Tuning a nanobody against an Aspergillus cyanovirin-N domain protein

The target was a cyanovirin-N domain-containing protein from Aspergillus. Its site spanned helix, strand and loop, mixing aspartates with tyrosine, proline and leucine. The structures and binding effects described here are plausible, but all were computed rather than measured.

Target sequence: MSDSVGHRIKDDRLEGKSTLHYKGLKNDKTWTADQTLNLDKYFGDSDGYFVTPSHGYAEKAKDAEEIREYVDEKRPDEPKLRAHLLRNNGEYRYQGVVLDDYFDVDDDGKLQYL

Starting nanobody: QVQLQESGGGLVQAGGSLRLSCAASGTISRIRRQGWYRQAPGKEREFVATIFPPGRTEYADSVKGRFTISRDNAKNTVYLQMNSLKPEDTAVYYCAVLVRGYGLHEYWGQGTQVTVSS

Here is the predicted structure of the unmutated complex.
């Protein structure tokens, strides 16, 4: 059965450019209160691409958002960080990362960087 | 629940190559990462390389450019290709896997000896 981030968090939303709010599903099947994860601690910007492990993408981003998107058959509705990231040439590149590729939800319902 | 079988260790001359394998079996739900660690006599165990199933890899600085981690998804097997081996690479190499199931669980193999002669 699916155990992806998309199945194990809810009420997920981005405040500003990098603060993810969410509730996590604990191992006992109960939900946490609202929690935060600072995504800026885990991703940077290299020529308009998200890079990780890294940090500091937020100061080079515009129109950052968290949206749910289809990824594959087992992950039909996954949180994705999207932003326009500043390139070395001054243009912006629209990019995204699927949170399930980089984080897991632990037994206490907290997102943990892999 | 998860068993790890390392293979491919041995004695090799400096500058040579070895390929380690780690086959995972048993009740495997979802692998979140697999990796290699090593421990030389009298030293602490140290990180070597890890792979996250989507394909992202990370390496210790001491092995970057010389070692390559890869995964065969069909066989649940991870490989460590070790090139340009140096005497300081001599160690017992351990495979480890992090599995999501009822919680996050880390499993370790028994280790395989790699000896690099000068």

Numbering runs sequentially along each chain, not by an antibody scheme. Initially, the nanobody's CDR1 and CDR3 loops faced target Asp3, Asp100 and Asp104, while CDR2 lay against target Pro53, Tyr102 and Leu114. A script made each candidate by mutating the best nanobody so far, called the template.

The first candidate carried R32V in CDR1. Arg32 had formed salt bridges with target Asp100 and Asp104, hydrogen-bonded to the backbone of Asp100 and Phe103, and rested against Leu114. Predicted binding with R32V worsened greatly. No reliable pose emerged, probably because valine has neither the reach, the charge nor the hydrogen-bond donors of arginine.

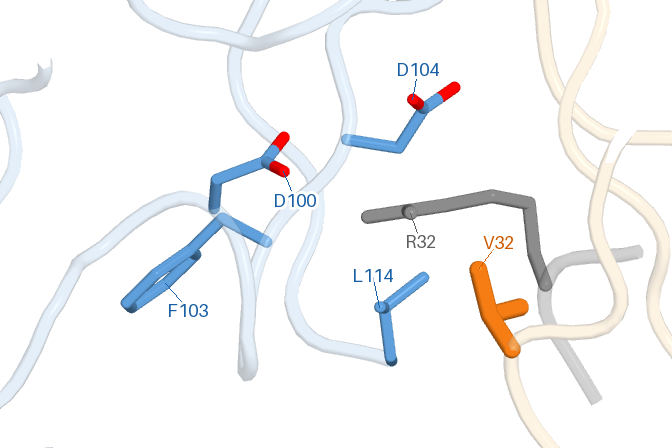
R32V near target Asp100, Phe103, Asp104 and Leu114, with the old side chain gray, the new one orange and target residues blue. Dashes in these pictures mark polar contacts in a single prediction; a bond that most other predictions lack is treated as absent in the text.

Next came R30I+R56L+R100L+L104F. Arg30 had paired with target Asp3 and Asp100, Arg56 had met target Tyr102 and Tyr113, and Arg100 and Leu104 had both engaged target Asp104. The mutations made modelled binding much weaker. The nanobody could not be placed with confidence. Stripping arginines from an acidic interface was a likely cause, though no mutation was isolated.

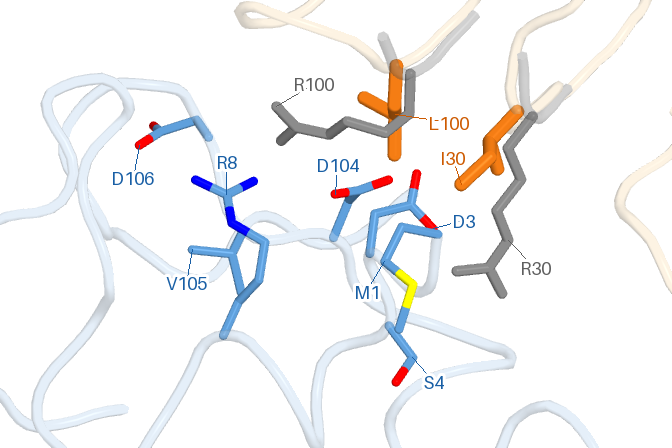
R30I and R100L, laid onto the template's pose, near target Asp3, Arg8 and Asp104.

In F52L+L104I, the mutated residues were Phe52, which had leaned on target Leu114, and Leu104, which had lain against target Asp104. The predicted outcome was a decline. The pose became uncertain, hinting that shape mattered at one or both positions even with hydrophobicity preserved.

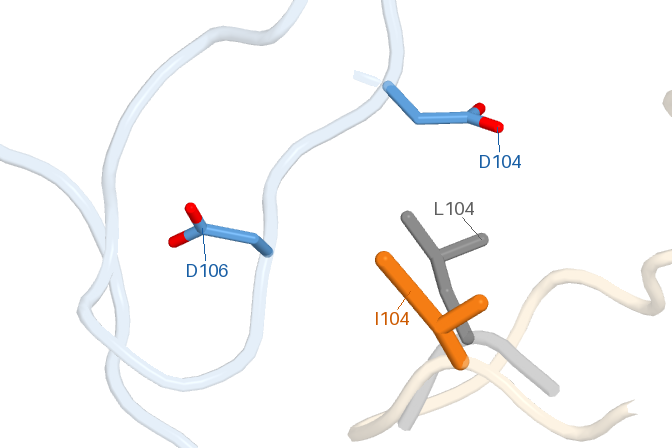
L104I beside target Asp104 and Asp106.

E58V replaced a CDR2 glutamate that sat against target Pro53. Grafting it onto the template greatly improved the computed grip, and this became the new template. Val58 kept the proline contact, while binder Arg33 reached target Leu114 and binder Phe52 gained target Tyr102 and Tyr113. Removing a negative charge from a nonpolar contact on an acidic target may have let the loops settle closer.

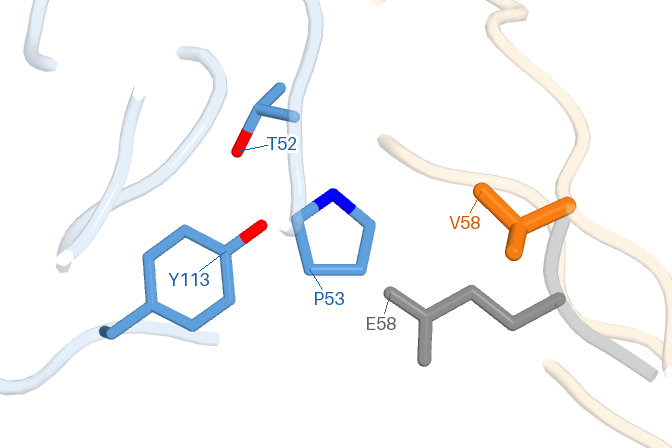
E58V with target Thr52, Pro53 and Tyr113.

F52I+L98F altered Phe52, now nestled among target Pro53, Tyr102, Tyr113 and Leu114, and CDR3's Leu98, which only grazed that leucine. The variant was expected to bind far less tightly than the template. It had no dependable pose. Branching at position 52 or bulk at 98 could have spoiled the fit.

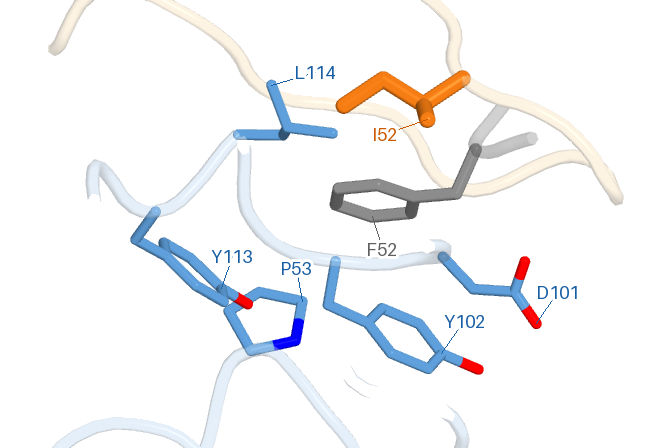
F52I among target Pro53, Tyr102, Tyr113 and Leu114.

R56D+G103S changed Arg56, which hydrogen-bonded to the target's Thr52 backbone and touched its Tyr102, and Gly103, which skimmed target Asp107. Here the pair lowered predicted binding. Asp56 hydrogen-bonded to target Tyr102, and the Ser103 backbone to target Asp107. However, binder Arg30 lost its salt bridge to target Asp100, and binder Arg32 its bond to the target's Phe103 backbone. Those CDR1 losses may have outweighed the gains.

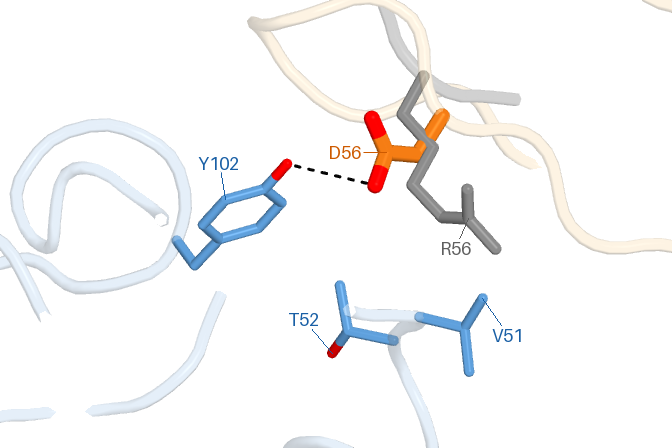
R56D near target Val51, Thr52 and Tyr102.

R32Y+R56D+V58I+L104F involved every binding loop, replacing Arg32 at target Asp100 and Asp104, Arg56 at target Thr52 and Tyr102, Val58 at target Pro53, and Leu104 at target Asp104. Modelled binding with this set worsened sharply. No convincing complex formed. Losing Arg32 was the natural suspect, given R32V, but the other mutations may have contributed.

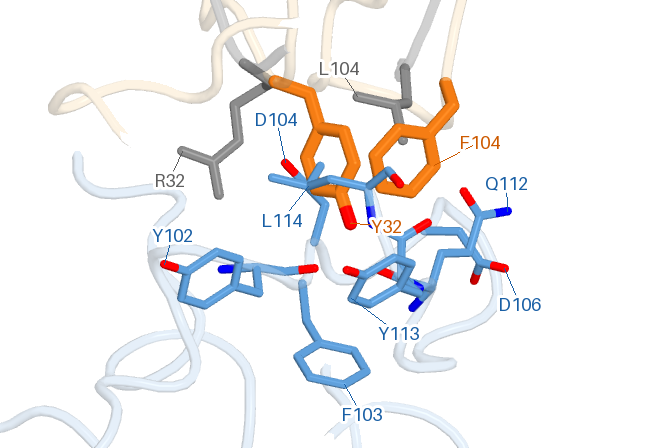
R32Y and L104F, laid onto the template's pose, near target Phe103, Asp104, Asp106 and Leu114.

R30K+L98I exchanged Arg30, salt-bridged to target Asp3 and Asp100, and Leu98, at the edge of target Leu114, for close relatives. This made predicted binding much weaker. The pose was unresolved, so conserving charge and hydrophobicity was apparently not enough. Arginine's broad guanidinium group or leucine's shape may have mattered.

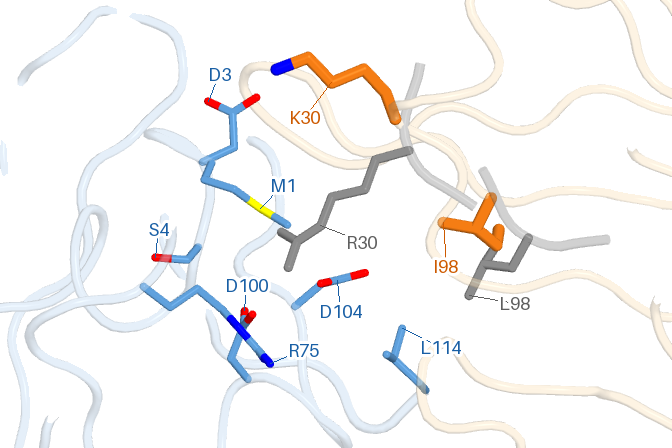
R30K and L98I with target Asp3, Arg75, Asp100 and Leu114.

P54E+L104D put acids in place of Pro54, which lay on target Asp101 and Tyr102, and Leu104, which lay on target Asp104. The computed outcome was a steep decline. There was no trustworthy pose, plausibly because the target's aspartates repelled the new carboxylates.

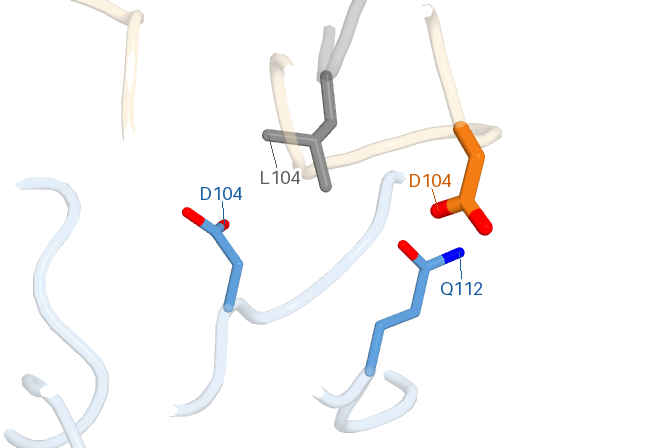
L104D, laid onto the template's pose, near target Asp104 and Gln112.

Y102D+H105R changed CDR3, where binder Tyr102 brushed target Asn27 and Asp107, and His105 had no lasting contact. Adding the pair improved the predicted grip, and it was carried forward. Arg105 formed a salt bridge with target Asp107, while Asp102 lightly touched target Arg8 and Asn27. Binder Arg100 and Gly101 also engaged that arginine, although binder Phe52 left the target's tyrosines. Better charge matching along CDR3 was a reasonable explanation.

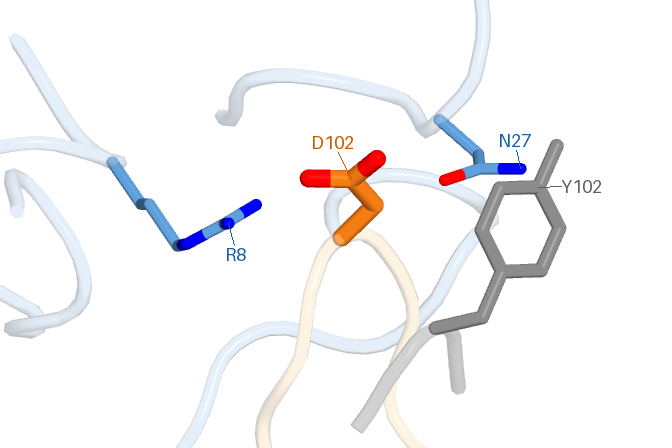
Y102D near target Arg8 and Asn27.

V58N replaced the valine resting on target Pro53. This variant was expected to bind about as well as the template, which stayed in place. Asn58 only grazed the proline, and binder Arg56 gained a hydrogen bond to the target's Asp101 backbone. The earlier gain at position 58 thus probably owed more to removing glutamate than to adding valine.

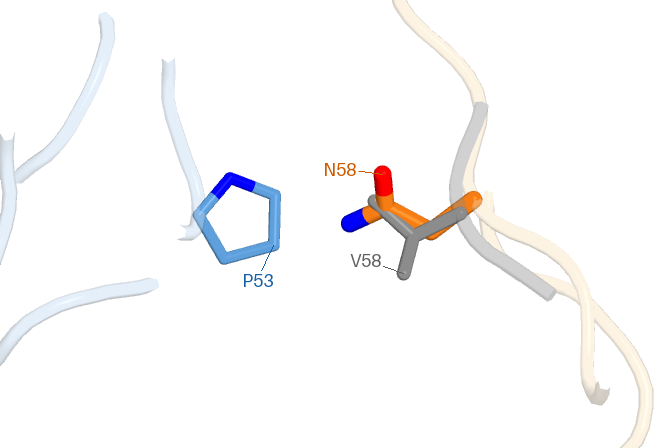
V58N beside target Pro53.

R32S+F52H+V58T+L104V changed Arg32 at target Asp100 and Asp104, Phe52 at target Leu114, Val58 at target Pro53, and Leu104 along target Asp104, Asp106 and Asp107. Here the mutations lowered modelled binding drastically. No pose could be trusted, which again fitted a need for Arg32 without isolating it.

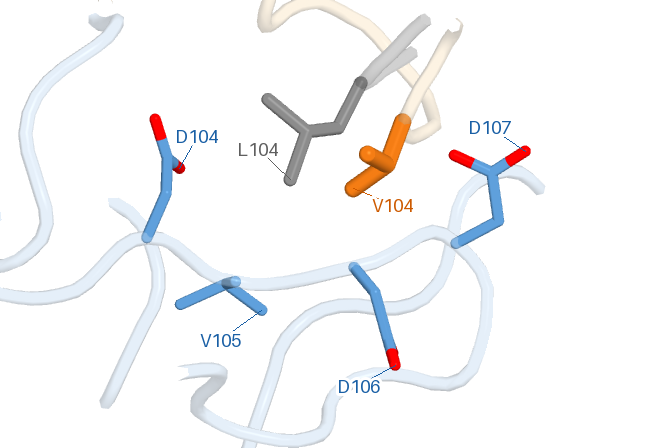
L104V, laid onto the template's pose, near target Asp104, Val105, Asp106 and Asp107.

R105G removed the side chain paired with target Asp107. Predicted binding with this single mutation worsened greatly, and the pose became unreliable. The lost salt bridge probably mattered, but earlier templates had docked with histidine here, so glycine may also have made CDR3 too flexible.

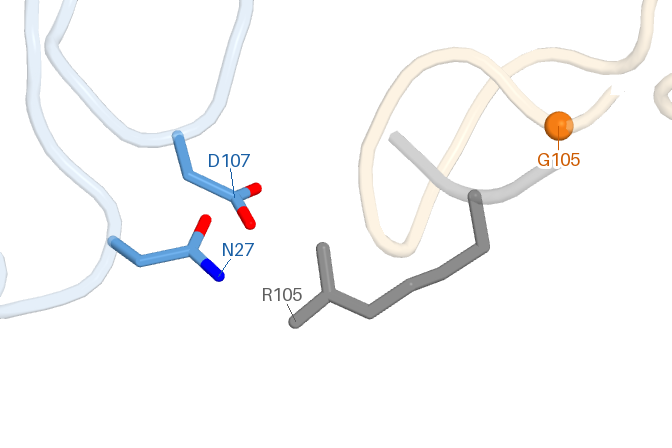
R105G near target Asn27 and Asp107.

R56D+G101N altered Arg56, then lying against target Tyr102, and Gly101, whose backbone hydrogen-bonded to target Arg8. The pair made computed binding stronger and joined the template. Asp56 added a hydrogen bond to that tyrosine, while Asn101 only skimmed target Asp3 and Arg8. Binder Phe52 regained target Tyr102 and Tyr113, and binder Pro53 regained target Asp101. CDR2 may have seated better, but R56D had also appeared in poorer candidates, so any benefit seemed to depend on context.

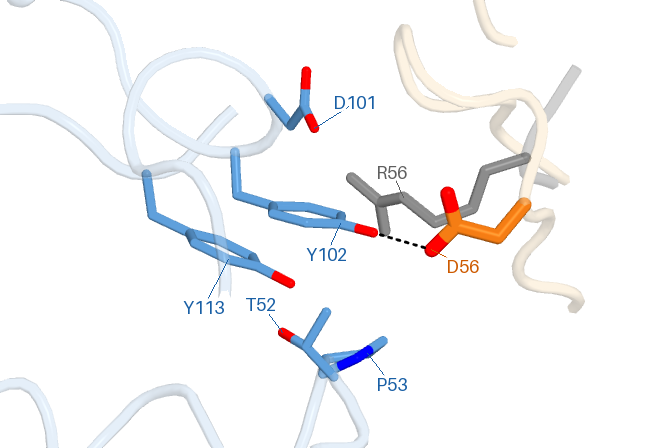
R56D with target Thr52, Pro53, Asp101, Tyr102 and Tyr113.

S29R+F52L+P54V+V58N changed Ser29, just touching target Asp3; Phe52, on target Tyr102, Tyr113 and Leu114; Pro54, on target Asp101 and Tyr102; and Val58, on target Pro53. The predicted outcome was an improvement, and the set was kept. Arg29 formed a salt bridge with target Asp3, despite lying near target Arg8. The new CDR2 residues retained most of the old packing, though Leu52 missed target Tyr113 and binder Pro53 lost contacts. The salt bridge may have helped, but its share was not isolated.

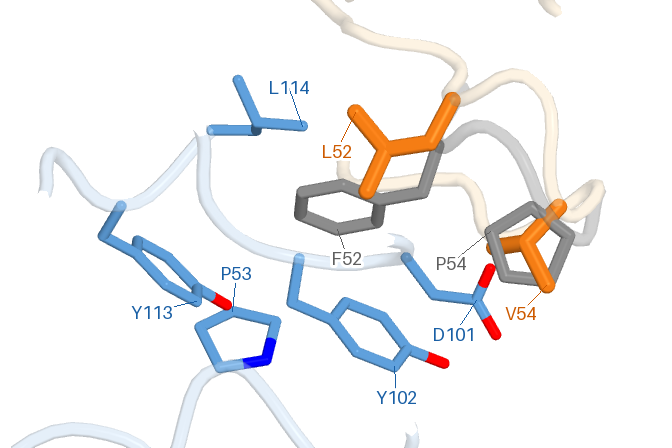
F52L and P54V near target Asp101, Tyr102, Tyr113 and Leu114.

D102N neutralized binder Asp102, whose backbone hydrogen-bonded to target Arg8. The variant was expected to bind about as tightly as the template and was not adopted. Asn102 kept the backbone bond, suggesting that negative charge mattered little there.

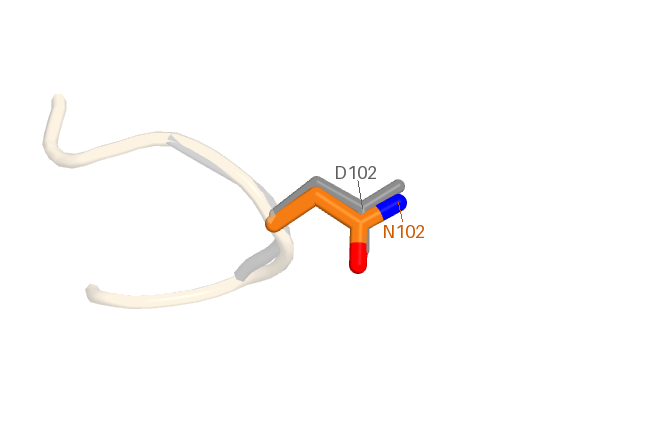
D102N, with no target residue close enough to be drawn.

The best design carried S29R+F52L+P54V+R56D+E58N+G101N+Y102D+H105R. It had a confidently modelled interface and was predicted to bind far better than the starting nanobody.

Final sequence: QVQLQESGGGLVQAGGSLRLSCAASGTIRRIRRQGWYRQAPGKEREFVATILPVGDTNYADSVKGRFTISRDNAKNTVYLQMNSLKPEDTAVYYCAVLVRNDGLREYWGQGTQVTVSS

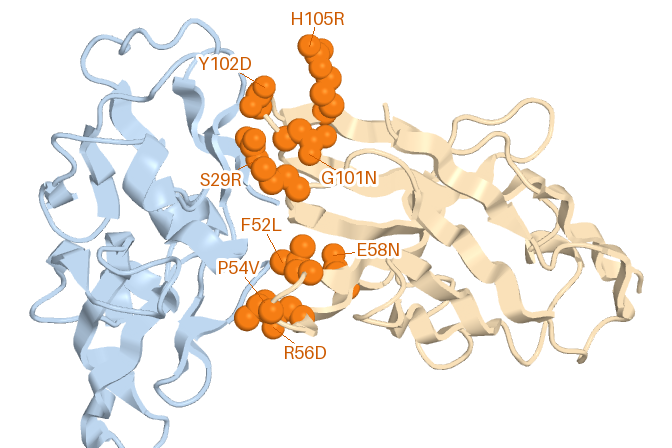
The final complex, with the target pale blue, the binder pale orange and side chains that differ from the start as orange spheres.

Overall, the predictions favored arginines facing the target's aspartates. Single mutations made the clearest case for binder Arg32, which held target Asp100 and Asp104, and binder Arg105, although its bridge to target Asp107 was not among the final contacts. Binder Arg29, Arg30 and Arg100 completed the charged face. Leucine was the safest choice at binder position 104, where every replacement, always made alongside other mutations, came in a poorer candidate.

In CDR2, the predictions favored nonpolar residues against target Tyr102 and its neighbors: phenylalanine or, in a suitable context, leucine at 52, and proline or valine at 54. Position 58 suited neutral valine or asparagine, while aspartate at 56 could hydrogen-bond to that tyrosine. They argued against glutamate at 58, acids at 54 and 104 together, glycine at 105, and trading away the arginines that met the acidic surface.